The target is a bacterial cytidine deaminase, a member of the enzyme family that converts cytidine to uridine. The starting design is an 88-residue helical minibinder. Every structure and every binding outcome described here is computed, and none has been measured at the bench.

Target sequence: MDDRMLIEQAEKAREAAYAPYSQYAVGAAVLTSGGKIFTGCNIENASYPAGCCAERTAIFKAVSEGERKICRLALVAAPVQEALPSAAYPVPCGICLQVLSEFAAPELRVLLARDRDDYRDCSLQELLPCRFTAQHLAD
Starting design: GKVRVLRKILEMMEETARLAEEYPDDSIKNQAYLSSVENLGWNFLEYVRKFYGPDSEFYKEILPYVYGHPTLGDIEELKKIHEKYKNQ

Folding the sequences together gives this model.
């Protein structure tokens, strides 16, 4: 429930990052509307398209457990050998924002954290003003 | 149909790219918007492939303009190419 606690889960998840190619370790934690927390780290691949970002790892774990609505996402990132706080606030890529938008609860907040003590609280609309949705596929 | 879907993606790309230019000093918004334009460019490419095929001239002509972070200039070229092929 506490934003600091969710960011701490993302910080812990970052420790498991598999990032031999970028040397950039990312951790993510999602809180579902059902009150469950799922975490993820980036899992890189030599064939770049086969890799998975921290955000998607956490979201897909939640969805695979039947949790379809996400009300908080916390994100931390820094080079693998550097401690937090990071030099800048991490920003989800467009792919990860699009994936998040598919499962976003109306009250979703995104926490972009240098560490648990220094973060920005953003709405999805602030980060992704033009979402591609099923409505765009309708006749 | 396919023409409407492709036009909508291009409109979203253009709107998002213009917003990125409005926030050059807001590192969070600027990065998010540029990354979103890139993702929308991939989406455009995939729907052109789906609707017209990977061997179509439409698909081949758009490739240079969807690479990386499409600029407003790149998006204008994509719109011209779409107009050229939309009725095929």

The modelled binder lays its first two helices against the target. Helix 1 runs along the target's C-terminal stretch: R4 makes an H-bond to the backbone of A138, K8 rests on H136, I9 on F132, M12 on C130, R131, F132 and H136, E15 on C130, and L19 on P129. Helix 2 covers a neighbouring surface. There, I28 sits among Y89, V91, L112 and R120, Q31 lies on V91, A32 on L127, and Y33 on L127 and P129 with an H-bond to the backbone of E126. Further along, S35 contacts C93 and makes an H-bond to the backbone of G94, N39 covers G94 and I95, and Y47 meets F132 and L137. This design is the first current lead, the reference for each mutant until another replaces it.

## Mutant 1: T16V + Y33N + N39M

T16, on helix 1, only grazes the target's C130. On helix 2, Y33 covers L127 and P129 and makes an H-bond to the backbone of E126, while N39 lies against G94 and I95. The swaps make position 16 nonpolar, position 33 small and polar, and position 39 long and nonpolar.

The modeled complex suggests that T16V + Y33N + N39M, versus the current lead, greatly loosens binding to the target. The starting design stays in the lead. The model gives no dependable placement, so no new contacts can be read. Losing the broad tyrosine ring may contribute, but the three swaps are not separated.

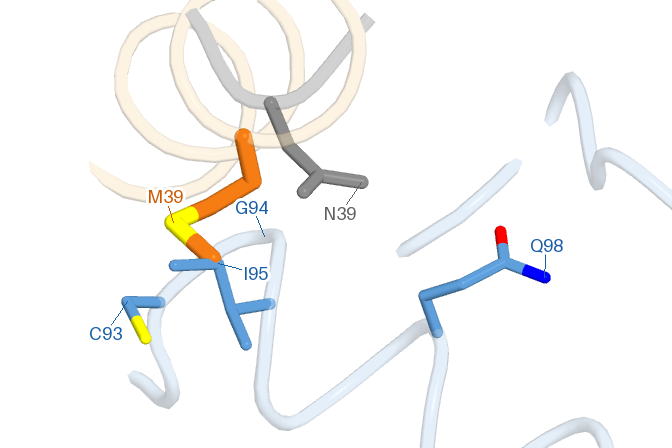
Binder swap N39M laid onto the starting design's pose, with the old side chain in gray, the new one in orange and target residues C93, G94, I95 and Q98 in blue. The close-ups each come from a single predicted structure, whose polar contacts are dashed; the text counts only contacts that most of the models share.

## Mutant 2: T16L + Q31Y + S36I

T16 again has only a marginal contact with the target's C130. Q31, on helix 2, lies on V91, and nearby S36 lightly meets G94, L128 and C130. All three swaps bring in larger side chains, two of them aliphatic and one aromatic.

If T16L + Q31Y + S36I is applied to the binder, predicted binding will go down by a large margin. The current lead is unchanged. The mutant has no reliable modelled pose. Added bulk at the two lightly touching positions, 16 and 36, may be hard to accommodate, but the result cannot be pinned on any one swap.

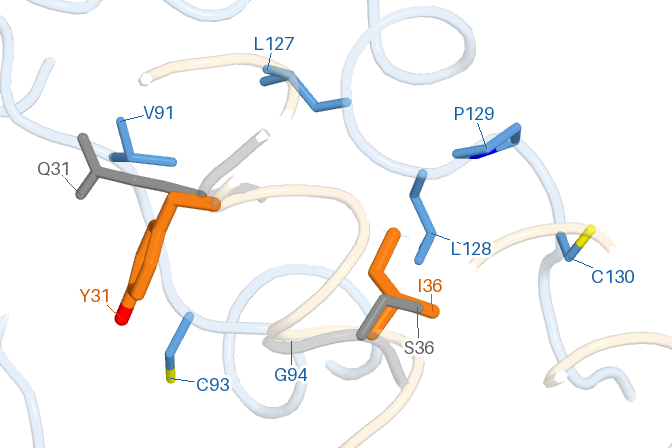
Binder swaps Q31Y and S36I laid onto the starting design's pose, with target residues V91, C93, G94, L127, L128, P129 and C130.

## Mutant 3: Y33W + N39G

Both residues are on helix 2. Y33 combines contact with the target's L127 and P129 with an H-bond to the backbone of E126, and N39 covers G94 and I95. Y33W keeps an aromatic side chain but enlarges it, while N39G removes the side chain altogether.

Carrying Y33W + N39G, the binder is probably a much weaker binder than the current lead, which therefore stays in place. The prediction offers no trustworthy interface to examine. Glycine has no side chain with which to cover G94 and I95, and tryptophan is bulkier than tyrosine. Either change could matter, and this mutant does not tell them apart.

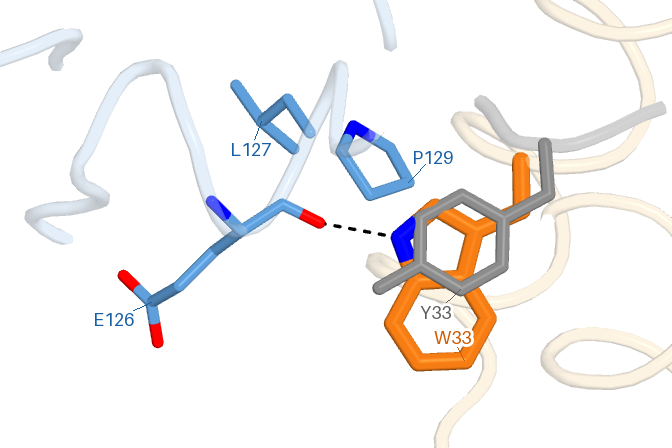
Binder swap Y33W beside target residues E126, L127 and P129.

## Mutant 4: Y33I

Here Y33 changes alone. Its ring lies on the target's L127 and P129, and its side chain makes an H-bond to the backbone of E126. Isoleucine is nonpolar and has neither a ring nor a hydroxyl.

Predicted affinity for the Y33I variant goes down, again by a large margin, and the starting design remains the current lead. No confident contacts survive for comparison. With a single swap, the predicted loss belongs to position 33. A likely reason is that isoleucine cannot make the side-chain H-bond, so greasiness alone is not enough here.

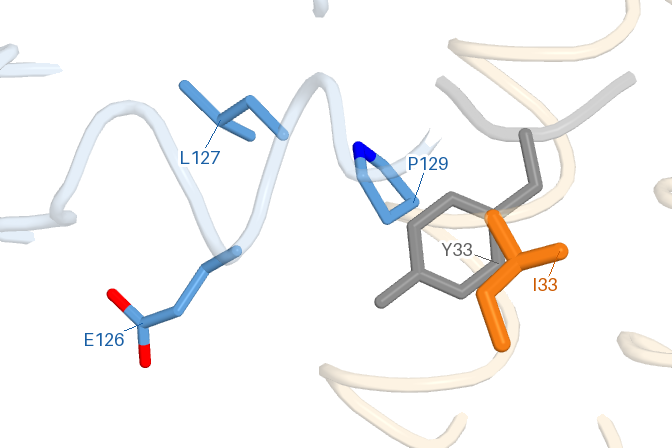
Binder swap Y33I beside target residues E126, L127 and P129.

## Mutant 5: K8H

K8 sits on helix 1 and rests against the target's H136. Histidine is shorter than lysine and brings an aromatic ring.

Annotation for the binder: K8H is predicted to make it bind the target no differently. The swap is not carried forward. H8 still rests on H136, which probably accounts for the flat result. Around it, V5 gains a contact with L137 while M12 loses the one with R131.

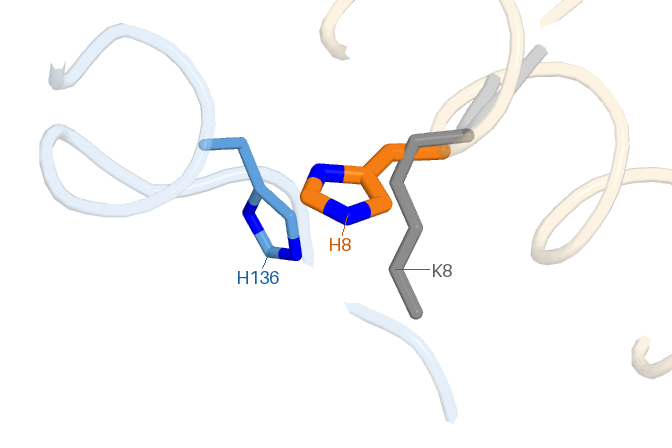
Binder swap K8H beside target residue H136.

## Mutant 6: R4H + L19M

These swaps fall toward opposite ends of the contacting part of helix 1. R4 makes an H-bond to the backbone of the target's A138, and L19 lies on P129. R4H shortens a long, positively charged side chain, and L19M exchanges one nonpolar side chain for a more flexible one.

The modeled complex suggests that R4H + L19M, versus the current lead, greatly loosens binding to the target. The lead does not change. The pose is too uncertain to show what replaces the old contacts. Loss of arginine's reach and charge is a plausible cause, since L19M is the milder change chemically, but the pair is not separated.

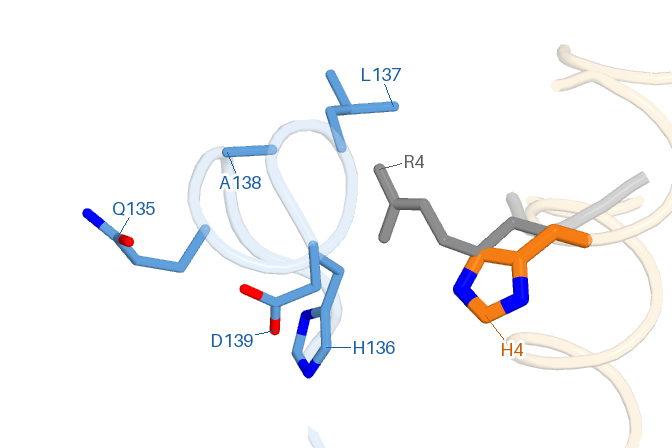
Binder swap R4H beside target residues Q135, H136, L137, A138 and D139.

## Mutant 7: E15L + Q31F

E15, on helix 1, contacts the target's C130. Q31, on helix 2, contacts V91. Both swaps replace a polar or charged side chain with a nonpolar one.

If E15L + Q31F is applied to the binder, predicted binding will stay flat, and the starting design is kept. L15 still touches C130, and F31 reaches C93 as well as V91. The extra contact brings no net predicted gain, and the contacts do not show why.

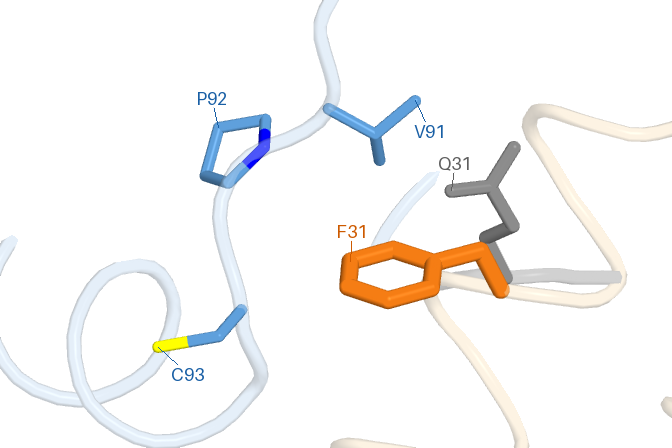
Binder swap Q31F beside target residues V91, P92 and C93.

## Mutant 8: Q31M + N43L

Q31 lies on the target's V91, while N43, farther along helix 2, barely reaches F132. Both swaps introduce flexible or branched nonpolar side chains.

Carrying Q31M + N43L, the binder is probably no different a binder from the current lead, which is retained. M31 keeps V91 and L43 now sits firmly on F132, but M12 loses its contact with H136. The gain on one helix may be offset by the loss on the other.

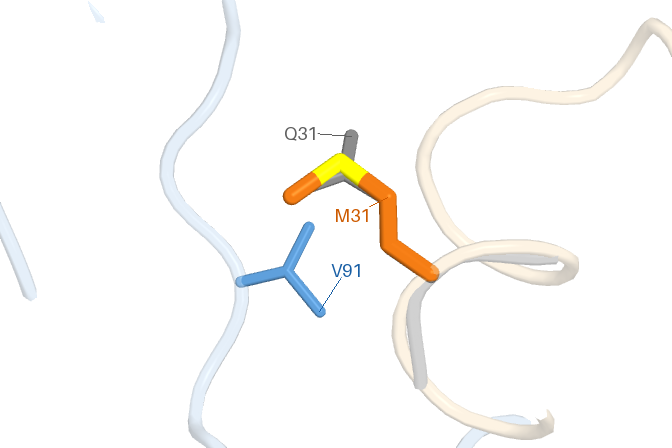
Binder swap Q31M beside target residue V91.

## Mutant 9: K8V + A32G + Y47D

K8 rests on the target's H136 from helix 1. On helix 2, A32 touches L127 and Y47 covers F132 and L137. The swaps shorten position 8, strip the side chain from position 32 and put a negative charge at position 47.

Predicted affinity for the K8V + A32G + Y47D variant goes down by a large margin. The lead stands. No settled interface is modelled. A charged aspartate is a poor match for nonpolar F132 and L137, which may be part of the problem, though the other two swaps could contribute.

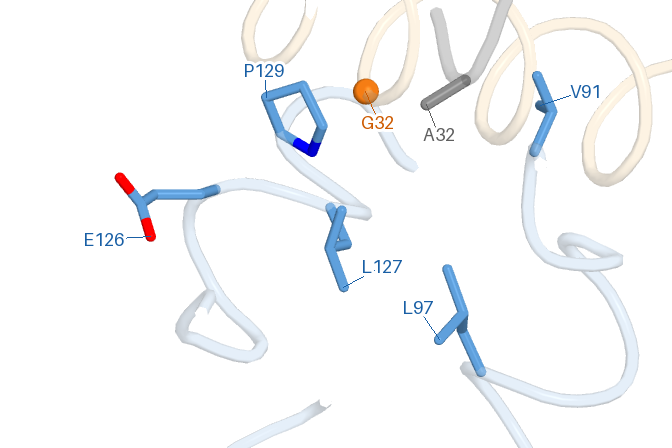
Binder swap A32G beside target residues V91, L97, E126, L127 and P129.

## Mutant 10: Q31Y + N39E

Q31 contacts the target's V91, and N39 contacts G94 and I95, both from helix 2. Q31Y introduces an aromatic ring with a hydroxyl, and N39E lengthens the side chain and adds a negative charge.

Annotation for the binder: Q31Y + N39E is predicted to make it bind the target better, by a clear margin. Both swaps are carried forward in a new current lead. Y31 keeps V91, while E39 holds G94 and I95 and adds Q98. Glutamate's extra length may explain the added reach, but the credit remains shared.

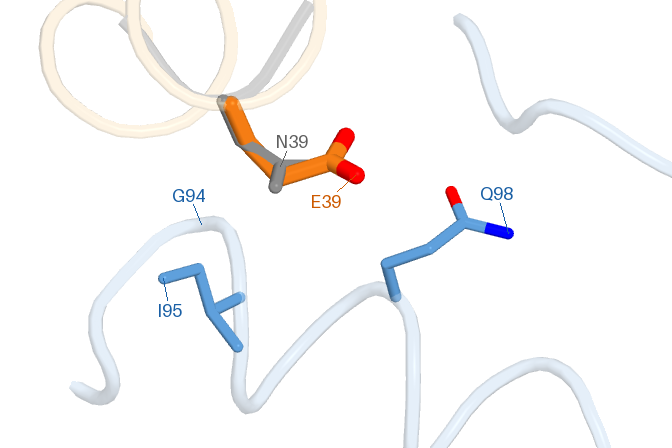
Binder swap N39E beside target residues G94, I95 and Q98.

## Mutant 11: M12F

M12 sits mid-helix 1 against the target's C130, R131, F132 and H136. Phenylalanine trades a flexible nonpolar side chain for a rigid aromatic one.

The modeled complex suggests that M12F, versus the current lead, tightens binding to the target by a large margin. M12F joins Q31Y and N39E in the new lead. F12 touches the same four residues, and Y31 also gains C93. An aromatic ring probably suits the neighbouring F132 and H136 better than methionine does.

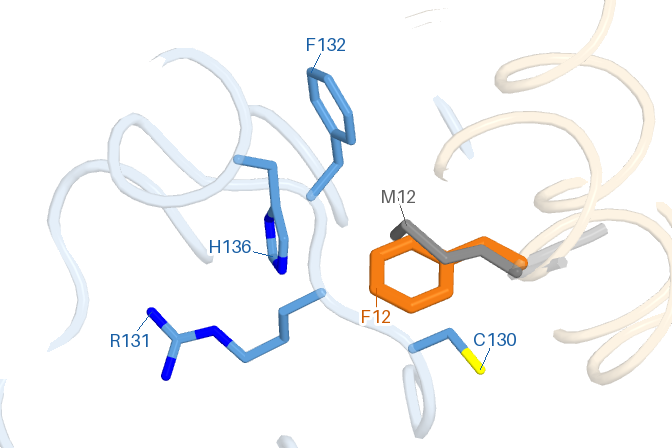
Binder swap M12F beside target residues C130, R131, F132 and H136.

## Mutant 12: Y33K

Y33 still covers the target's L127 and P129 and makes its H-bond to the backbone of E126. Lysine is long and polar at its tip, but it is positively charged and has no ring.

If Y33K is applied to the binder, predicted binding will go down sharply. The lead containing F12 is kept. No believable pose remains to inspect. Lysine can form H-bonds, so a polar tip alone does not seem to replace tyrosine's aromatic surface.

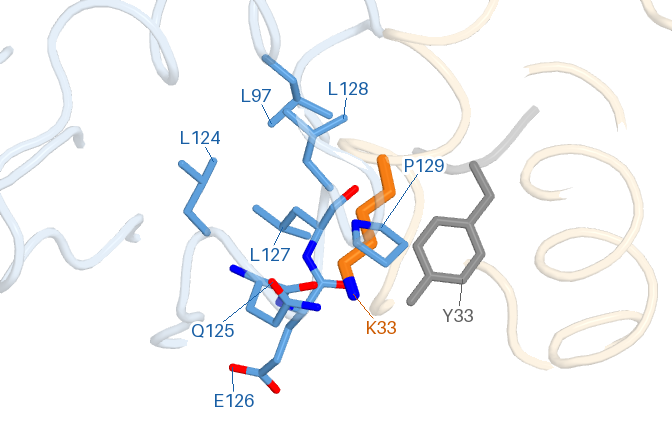
Binder swap Y33K laid onto the current lead's pose, with target residues L97, L124, Q125, E126, L127, L128 and P129.

## Mutant 13: F12V + S27L

F12 spans the target's C130, R131, F132 and H136. S27, at the helix 2 side of the interface, only brushes V91. F12V shortens the side chain and removes its ring, while S27L adds nonpolar bulk.

Carrying F12V + S27L, the binder is probably a much weaker binder than the current lead, which stays as it is. V12 retains only C130, and L27 has no lasting contact with the target. Valine is likely too small to span the patch, though S27L may also play a part.

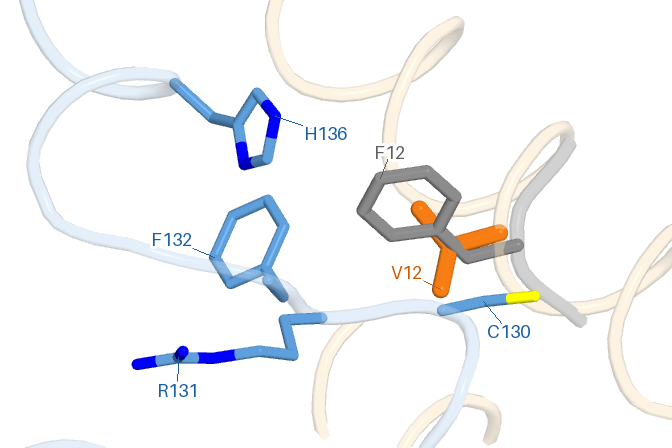
Binder swap F12V beside target residues C130, R131, F132 and H136.

## Mutant 14: I9L + Y47F + G73E

I9, on helix 1, lies on the target's F132. Y47, on helix 2, covers F132 and L137. G73, on helix 4, has no steady target contact. I9L changes only the branching, Y47F removes a hydroxyl, and G73E adds a negative charge.

Predicted affinity for the I9L + Y47F + G73E variant stays the same, and none of the swaps is carried forward. L9 and F47 keep their predecessors' contacts, and E73 remains away from the target. V5 loses L137. The largely preserved nonpolar contacts fit the flat result.

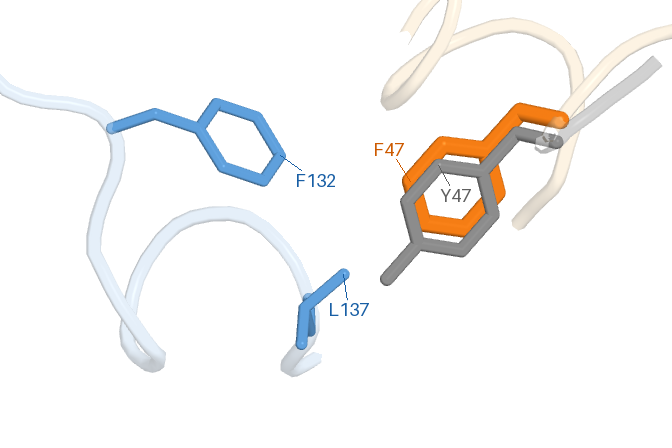
Binder swap Y47F beside target residues F132 and L137.

## Mutant 15: F12D

F12 again changes, this time alone. Its ring contacts the target's C130, R131, F132 and H136. Aspartate is small and negatively charged.

Annotation for the binder: F12D is predicted to make it bind the target far worse. The lead is unchanged. D12 keeps only C130. Despite R131 nearby, the negative charge does not appear to compensate for the lost nonpolar surface.

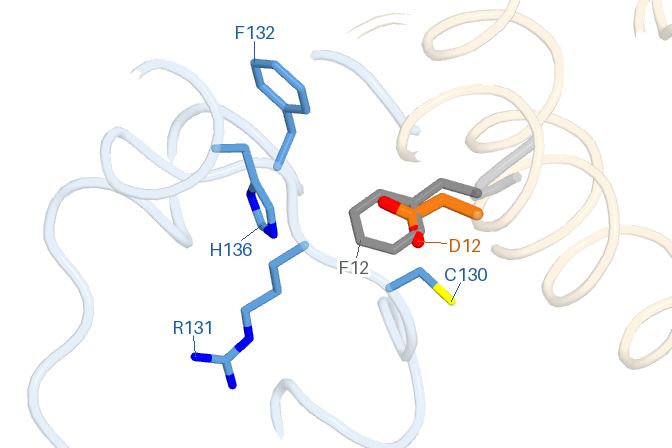
Binder swap F12D beside target residues C130, R131, F132 and H136.

## Mutant 16: E15K + W42E + Y47F

E15 contacts the target's C130 from helix 1. On helix 2, W42 makes no steady target contact, and Y47 covers F132 and L137. E15K reverses a charge, W42E replaces a large aromatic side chain with an acidic one, and Y47F removes a hydroxyl.

The modeled complex suggests that E15K + W42E + Y47F, versus the current lead, clearly tightens binding to the target. All three swaps enter the new lead. K15 keeps C130, F47 keeps F132 and L137, and E42 only skims I95, while V5 loses L137. These contacts do not explain the improvement, and the swaps are not separated.

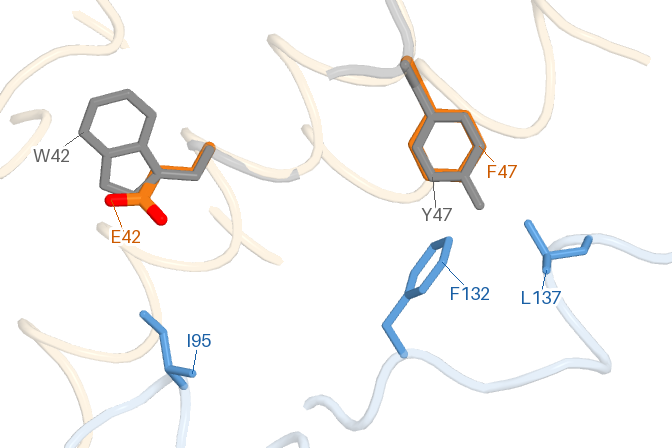
Binder swaps W42E and Y47F beside target residues I95, F132 and L137.

## Mutant 17: F12Y

F12 lies on the target's C130, R131, F132 and H136. Tyrosine keeps the ring and adds a hydroxyl.

If F12Y is applied to the binder, predicted binding will go down, plainly but not drastically. F12 stays in the lead. Y12 gains an H-bond to H136 but loses F132, and R4 loses its contact with D139. The added polarity probably suits this nonpolar contact less well, even with the new H-bond.

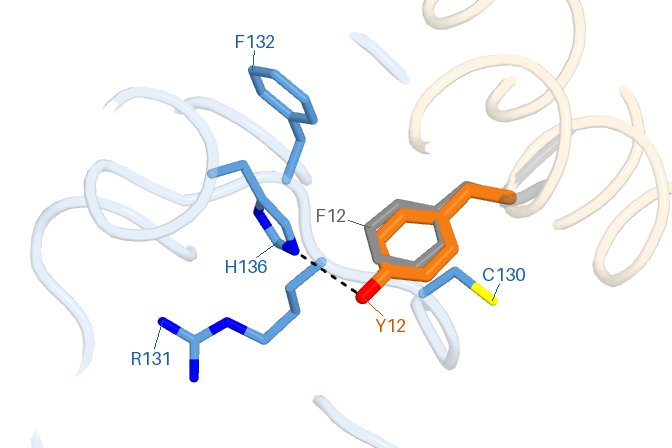
Binder swap F12Y beside target residues C130, R131, F132 and H136.

## Mutant 18: A32W

A32, on helix 2, makes a compact contact with the target's L127. Tryptophan replaces one of the smallest side chains with the largest.

Carrying A32W, the binder is probably a much weaker binder than the current lead, which is kept. No dependable arrangement is modelled. The likely reason is size: the close contact at L127 may leave too little room for tryptophan.

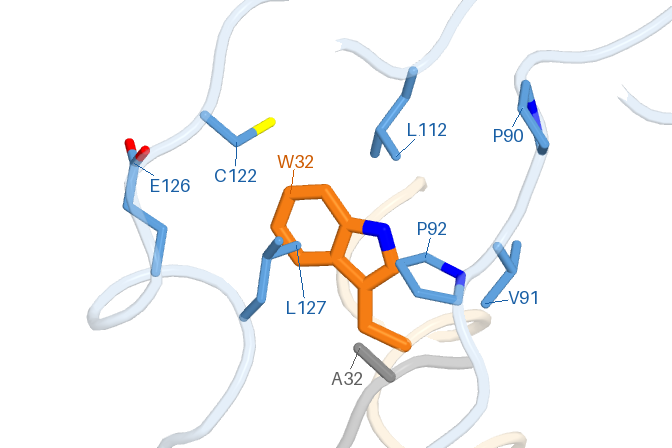
Binder swap A32W beside target residues P90, V91, P92, L112, C122, E126 and L127.

## The final design

The overall best is mutant 16, which carries M12F + E15K + Q31Y + N39E + W42E + Y47F relative to the starting design. It is predicted to bind far better than that design, with a confident modelled interface in which R4 also forms a salt bridge with the target's D139.

Final design: GKVRVLRKILEFMEKTARLAEEYPDDSIKNYAYLSSVEELGENFLEFVRKFYGPDSEFYKEILPYVYGHPTLGDIEELKKIHEKYKNQ

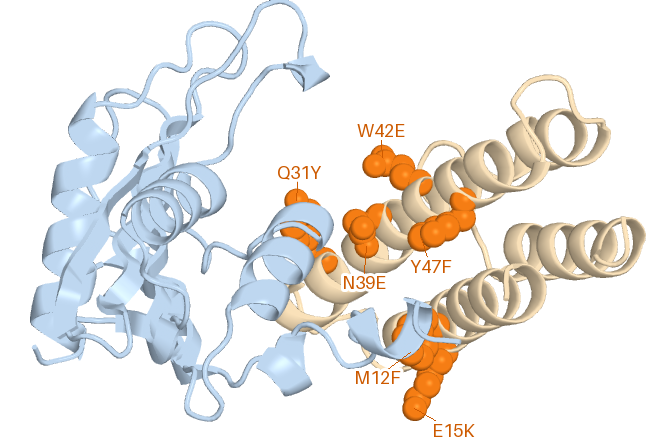
The whole final complex, with the target in pale blue, the binder in pale orange and the side chains that differ from the start as orange spheres.

## What this target wants from a binder

The predictions favor a two-helix interface built around binder positions 12 and 33. Position 12 wants a large, nonpolar aromatic side chain against the target's C130, R131, F132 and H136. Phenylalanine is favored over methionine and tyrosine, and aspartate fares far worse; valine also does, though alongside S27L. Position 33 wants tyrosine, which joins aromatic cover over L127 and P129 to an H-bond with the backbone of E126. Isoleucine and lysine each fail alone, and asparagine and tryptophan fail in combinations.

Position 32 favors a small residue beside L127. Tryptophan is strongly disfavored, and glycine appears only in a failed combination, so alanine is the safest choice. Position 47 tolerates phenylalanine against F132 and L137, whereas aspartate is best avoided, with the caution that it was tried only with other swaps.

Other positions leave more freedom or more doubt. Position 8 accepts lysine or histidine beside H136. Position 31 accepts several side chains over V91, and tyrosine is part of the final design, but its own effect is unresolved. Glutamate at 39 is favored together with Y31, perhaps because it reaches Q98. Keeping arginine at 4 and leucine at 19 is prudent, since changing both is predicted to be costly. The benefit of K15, E42 and F47 belongs to the group until each is tested alone.